# Mutating a minibinder against a DUF4926 domain-containing protein

The target is a bacterial DUF4926 domain-containing protein, or possibly one domain of it.

Target sequence: MDFRLLDVVRLEVNVPDEGLVKGAMGTIVHEFFVPDIAYEVEFADSQGRTTAQLTLLPSQLSLLARI

Starting binder sequence: SAKNLSEEEIEEIRERFLNLVEKLAQKPEFPNFEEAYEQIEGIDDELAVEVIFMLYRKNREYFEEILKELEKEGDEEVTEILKGVMELLEKYLN

Predicted complex (target, then binder):
Amino acid sequence: MDFRLLDVVRLEVNVPDEGLVKGAMGTIVHEFFVPDIAYEVEFADSQGRTTAQLTLLPSQLSLLARI
Amino acid sequence: SAKNLSEEEIEEIRERFLNLVEKLAQKPEFPNFEEAYEQIEGIDDELAVEVIFMLYRKNREYFEEILKELEKEGDEEVTEILKGVMELLEKYLN
């Protein structure tokens, strides 16, 4: 499994419809396994307010940190 | 946010959090903290602080559980380090 709940991740692609650019930082908040593995990622502004939350593929993400 | 912090504030947060994580990584009950140390140490300082804020904000309950376990074990040194880091981070997140 590539990522786990609450992993801090970096977006590796632009998502213009959501106003997200490559490098945006988010947190894994849900995992999907069927039909293929995917992750719900929460992106937040500098004050911790959710600015976007969307389903992304493992190939669109990289791990920044986990505990 | 790290954008509004002085270089000294950024360095303090990063160094204190990394020290905590290093201490936790030495304990058998917290094996994943060694990886977290390497991940945070290996990135730019401003980014590291943003990551630290994100990790802490989403894992507050887990850090509270760690604190309880450290107090139960009687590890006074790491308990005080964790309390200090939690206090520091809450200052910036509230």

Every structure and binding outcome here is a computed prediction, and nothing has been measured.

## Q39->N

What happens when Q39, in the binder's helix 2, is shortened to asparagine?

Predicted affinity is higher than for the starting design, and this variant becomes the running best. Q39 rests against target L64 and A65 and hydrogen-bonds to the backbone of target R66. N39 keeps that bond and the A65 contact. Elsewhere, binder E35 gains a salt bridge with R66, while binder L47 leaves target M25 and binder V51 leaves target V8. The shorter amide may let helix 2 settle more favorably beside R66.

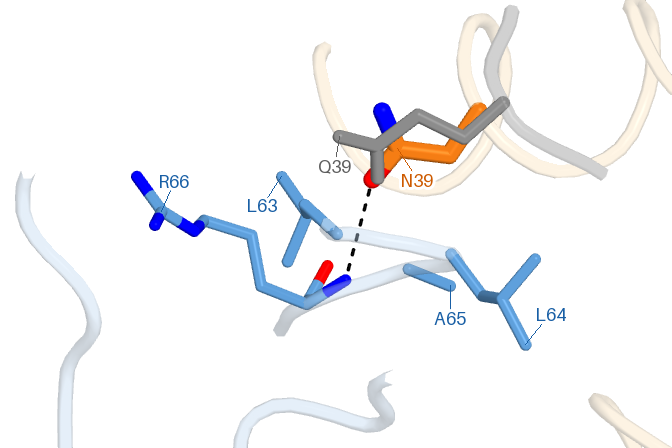
Q39->N near target L63, L64, A65 and R66, with the old side chain in gray, the new one in orange and target residues in blue. These views use one predicted model apiece and draw its polar contacts as dashes; the text goes by what most predictions agree on, which may be fewer bonds.

## M54->N/R57->I

How does the binder fare with asparagine at 54 and isoleucine at 57, both in helix 3?

It is predicted to bind much more weakly than the running best. M54 covers target V8, M25 and G26, whereas N54 no longer reaches G26. R57 lies against target G48, which I57 only grazes. A polar amide plausibly suits the greasy V8 and M25 surface poorly, but either mutation could be responsible.

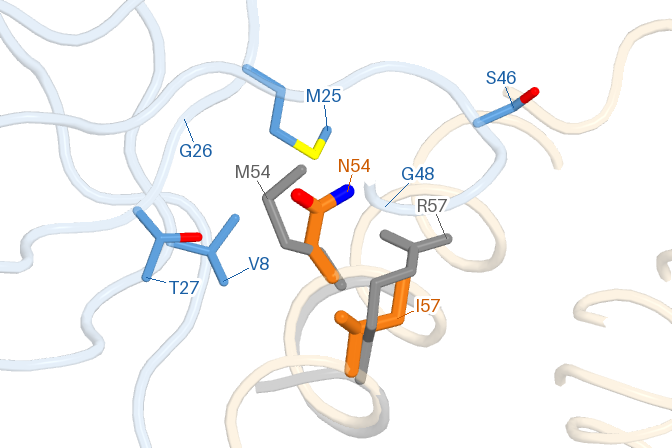
M54->N/R57->I beside target V8, M25, G26, T27, S46 and G48.

## L55->V

What is the effect of trading L55 in helix 3 for the smaller valine?

The result is a predicted loss. Leucine spans target V8, A65 and I67, while valine reaches only I67. Binder N39 also loses its hydrogen bond to target R66, and binder E35 and M54 lose some packing. Valine is still hydrophobic, but seems too short to bridge the target's strands.

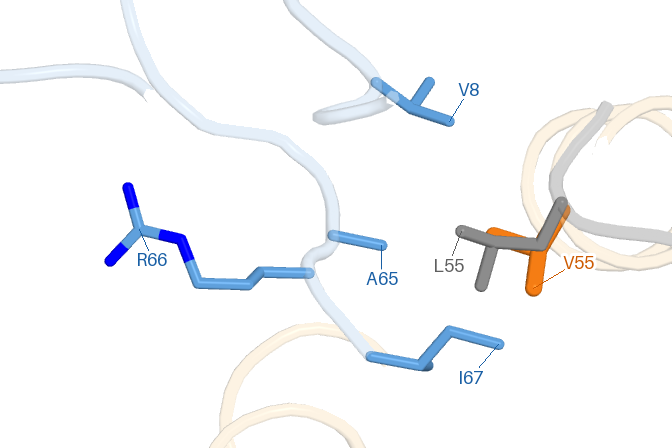
L55->V with target V8, A65, R66 and I67.

## S1->D/E35->I

What follows from an aspartate at the binder's N-terminus together with an isoleucine at 35 in helix 2?

Predicted affinity is far lower. D1 forms a hydrogen bond with target S46, which S1 only brushes. I35, however, finds no stable partner, whereas E35 lies along target R66 and pairs with its charge. Removing the glutamate is a plausible cause, though the effects of the two mutations cannot be separated here.

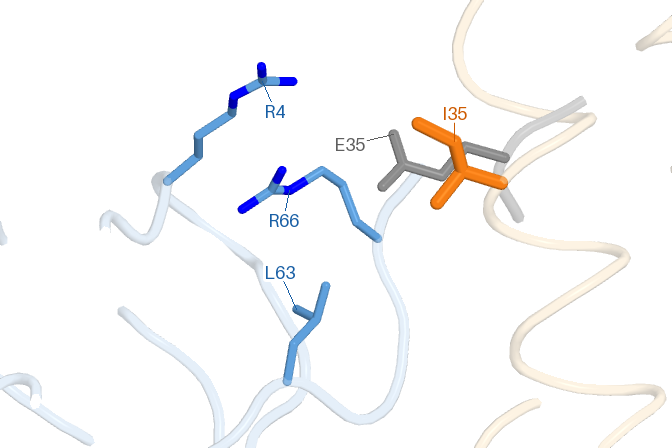
E35->I near target R4, L63 and R66.

## Y62->E

How does glutamate compare with tyrosine at position 62 of helix 3?

This variant is predicted to bind more weakly. The tyrosine ring sits against target I67, and glutamate scarcely meets it. A charged group is probably a poor cover for that hydrophobic side chain, and a new contact between binder L55 and target R66 does not appear to compensate.

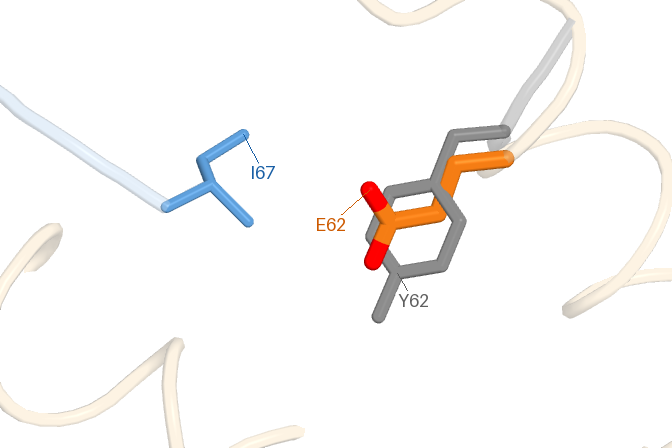
Y62->E beside target I67.

## N39->I

What if the binder's N39 becomes isoleucine, similar in size but nonpolar?

A large predicted loss follows. N39 touches target A65 and hydrogen-bonds to the backbone of target R66. With isoleucine, the binder cannot be placed reliably on the target, so there are no new contacts to interpret. Its side chain cannot make that hydrogen bond, which may be part of the reason.

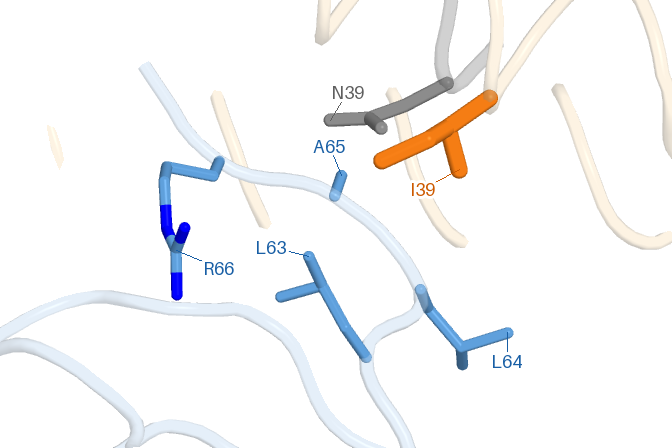
N39->I near target L63, L64, A65 and R66.

## E35->M

Methionine is long and flexible like glutamate, but uncharged. How does it do at binder position 35?

Predicted affinity is much lower. The salt bridge with target R66 disappears, and M35 makes only glancing contact with target L63 and R66. Binder V51 also slips off target M25. Together with the variant carrying E35->I, this suggests that an acidic residue suits the neighborhood of R66 better than a hydrophobic one.

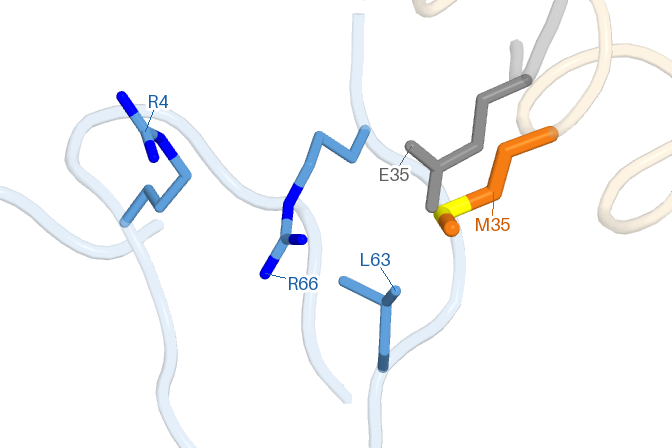
E35->M with target R4, L63 and R66.

## N39->Y

What does tyrosine, a large aromatic residue able to hydrogen-bond, do at binder position 39?

The binder is predicted to bind far more weakly. Asparagine fits against target A65 and the R66 backbone, but the tyrosine variant has no dependable bound arrangement. Its hydroxyl lies much farther out than the amide, and the ring may not fit. The residues tried at 39 point to a preference for a compact amide.

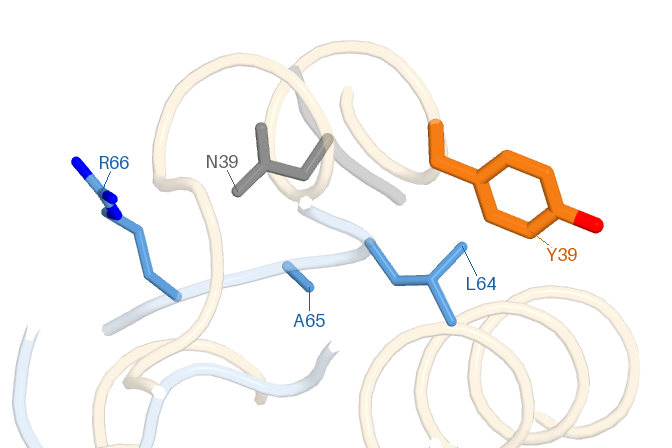
N39->Y laid onto the earlier design's pose, with target L64, A65 and R66.

## V51->L

What comes of enlarging V51 in helix 3 to leucine?

Predicted affinity is lower. V51 contacts target M25 and L64, while L51 contacts target V8, M25 and A65. Other contacts shift too: binder N32 meets target R66, binder L47 meets M25, and binder N39 bonds to the L64 backbone but leaves A65. Binder E35 loses both its packing and its salt bridge with R66. The extra bulk may nudge the binder into a less favorable position, despite the new contacts.

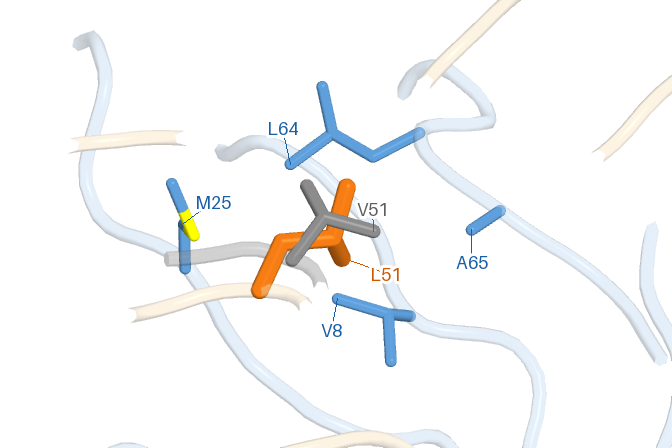
V51->L among target V8, M25, L64 and A65.

## S1->A

How does the binder respond when S1, in its N-terminal loop, loses its hydroxyl?

There is a predicted loss. Alanine rests against target S46, which serine only skims, and no other contact changes. The contacts do not explain this result.

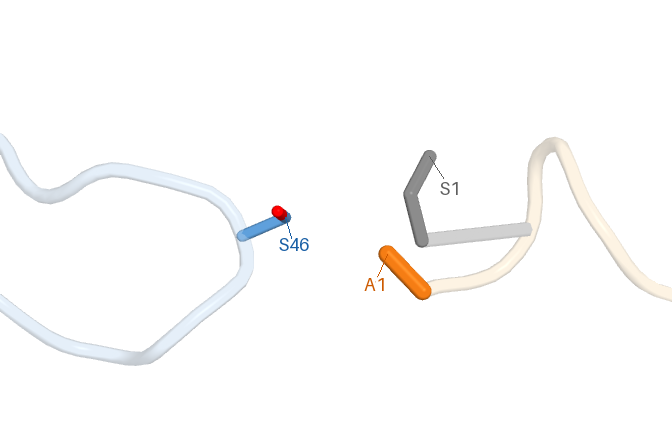
S1->A beside target S46.

## V51->I/Y62->F

What do two conservative mutations in helix 3, isoleucine at 51 and phenylalanine at 62, do together?

They bring a large predicted loss. F62 keeps the tyrosine's contact with target I67. I51 only grazes target M25, L64 and A65, whereas valine sits against M25 and L64. At target R66, binder E35 loses its packing and binder N39 its backbone hydrogen bond. As with V51->L, a larger residue at 51 may disturb helix 2, although the missing tyrosine hydroxyl could also contribute.

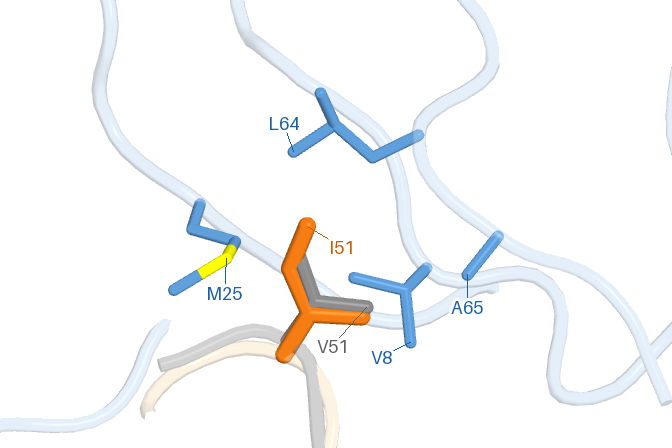
V51->I among target V8, M25, L64 and A65.

## A36->D/M54->H

What is the outcome of placing aspartate at 36 in helix 2 and histidine at 54 in helix 3?

Predicted affinity is far lower, and the binder's placement becomes uncertain. In the running best, A36 lies at the edge of target R66 and I67, and M54 covers target V8, M25 and G26. Both mutations bring polar groups toward largely nonpolar surface, which may be costly. Both variants that replace M54 fare badly, but each carries a second mutation, so neither isolates its role.

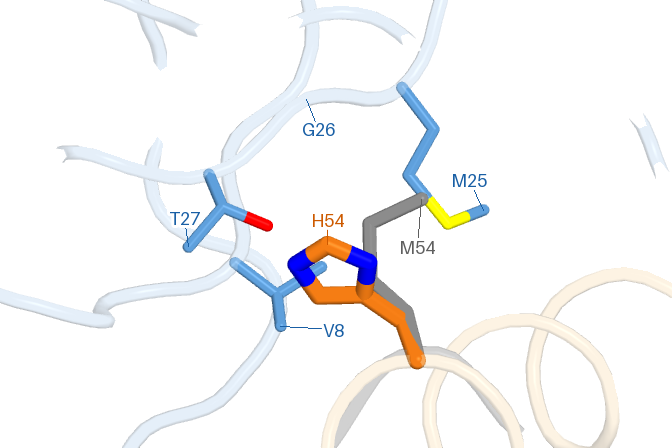
M54->H laid onto the earlier design's pose, with target V8, M25, G26 and T27.

## N59->Q/T79->V

How does the binder fare with glutamine at 59 in helix 3 and valine at 79 in helix 4?

It is predicted to bind more tightly, so both mutations join Q39->N in the running best. N59 hardly reaches target L6 and I67, while the longer Q59 lies against both and hydrogen-bonds to the L6 backbone. Position 79 has no lasting target contact before or after.

Helix 2 changes partners as well. Binder N32 meets target R66 and binder I40 meets target A65, while binder N39 leaves A65 and binder E35 gives up its packing and salt bridge with R66. That bridge therefore appears dispensable in this setting. Glutamine's reach is a plausible source of the predicted gain, but V79 could contribute through the binder's own fold.

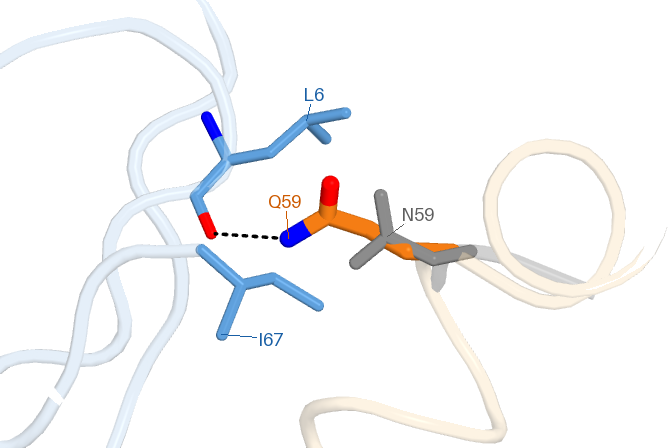
N59->Q beside target L6 and I67.

## L55->P

What happens when proline takes the place of L55 in helix 3?

The variant is predicted to bind much more weakly than the new running best. Leucine contacts target V8, A65 and I67, and with proline no trustworthy complex emerges. Proline lacks both leucine's reach and the backbone NH that a helix uses, so it may distort the binder's main contact helix.

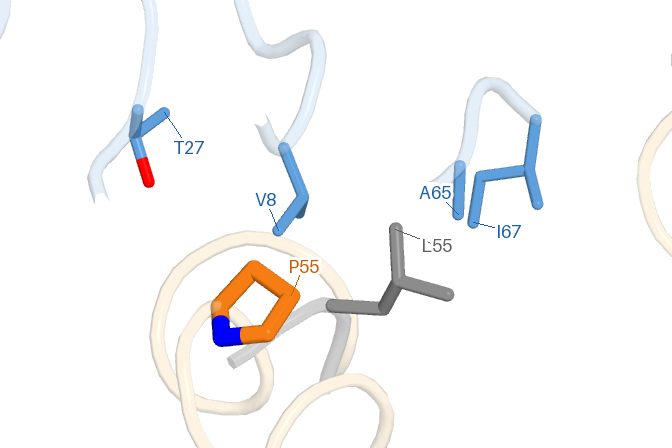
L55->P laid onto the earlier design's pose, with target V8, T27, A65 and I67.

## N32->L

How does leucine compare with asparagine at position 32 of helix 2?

Leucine gives a predicted loss. N32 lies against target R66 and I67, while L32 keeps only I67, although binder M54 picks up a contact with target G26. A polar amide may be the better neighbor for the charged, exposed R66.

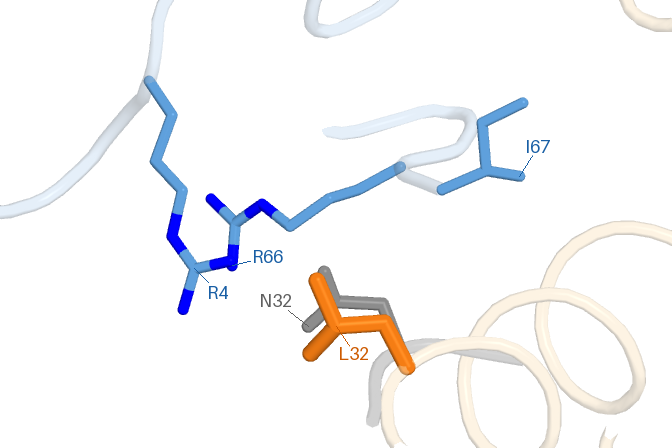
N32->L near target R4, R66 and I67.

## L55->E

What does glutamate, which is charged and readily forms helices, do at binder position 55?

Predicted affinity is much lower. Leucine's contacts with target V8, A65 and I67 give way to a complex too uncertain to interpret. Burying a charge among those nonpolar residues is probably costly. Taken with valine and proline, this suggests that the position needs both length and hydrophobic character.

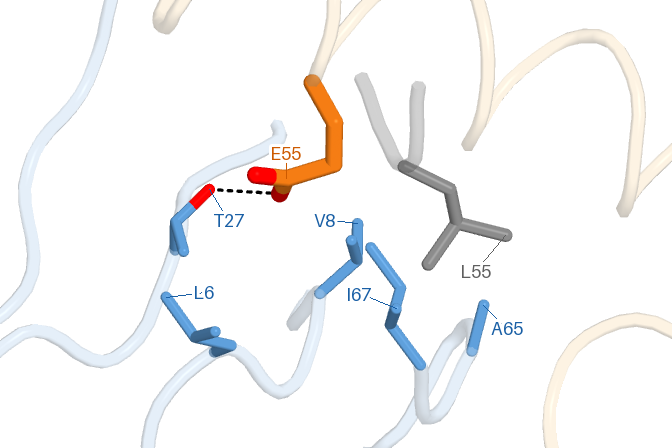
L55->E with target L6, V8, T27, A65 and I67.

## L47->E

What does the same swap of leucine for glutamate do at position 47, earlier in helix 3?

Here it yields a predicted gain, and the variant becomes the running best. L47 only brushes target R10 and L64. E47 forms a salt bridge with R10 and rests against target M25, and binder M54 gains contact with target G26. The difference from position 55 probably lies in the surroundings: this leucine contributes little packing, and an opposite charge is within reach.

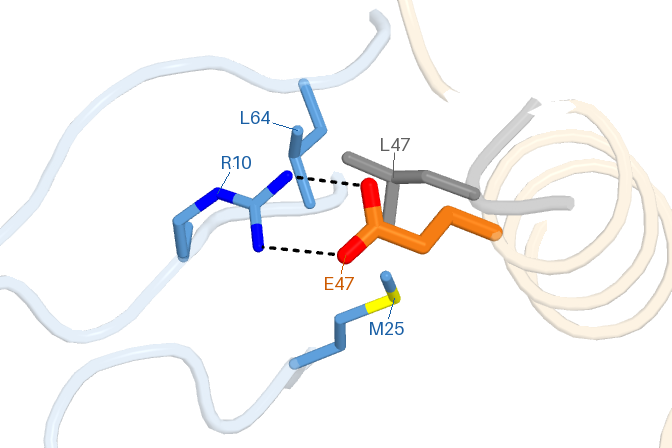
L47->E near target R10, M25 and L64.

## Q39->N/L47->E/N59->Q/T79->V

The best design overall carries these four mutations. It is predicted to bind far more tightly than the starting design, and its interface is modelled with confidence.

Final binder sequence: SAKNLSEEEIEEIRERFLNLVEKLAQKPEFPNFEEAYENIEGIDDEEAVEVIFMLYRKQREYFEEILKELEKEGDEEVVEILKGVMELLEKYLN

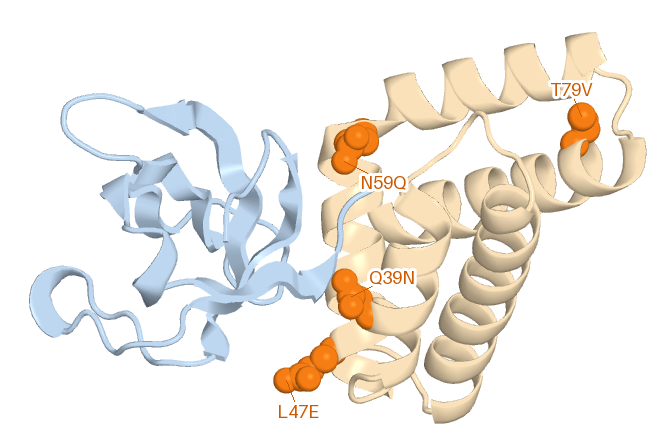
The whole final complex, with the target in pale blue, the binder in pale orange and the side chains that differ from the start as orange spheres.

## What this target wants from a binder

The predictions favor a hydrophobic face on helix 3, laid across the target's strands. Binder V51, M54 and L55 together cover target V8, M25, G26, L64 and A65. Leucine is preferred at 55 and the small valine at 51, while the case for methionine at 54 rests on paired mutations. The rings of binder F33, Y62 and F63 gather around target I67.

Around that core, the predictions favor polar residues of suitable length and charge. Binder E47 pairs with target R10, and binder K58 with target E42. Glutamine at 59 reaches target L6 and I67, though its backbone hydrogen bond is not seen in the final complex. Near target R66, the preferred binder residues are asparagine at 32 and 39 and glutamate at 35, although E35 and N39 are not among the final steady contacts. Serine is preferred at position 1, for reasons that are unclear.

The predictions disfavor charge at 55 or 62, proline or a shorter side chain at 55, extra bulk at 51, and hydrophobic or aromatic replacements for the polar residues facing target R66. Added contacts alone do not ensure a predicted gain, so each mutation is best judged together with what it shifts elsewhere in the interface.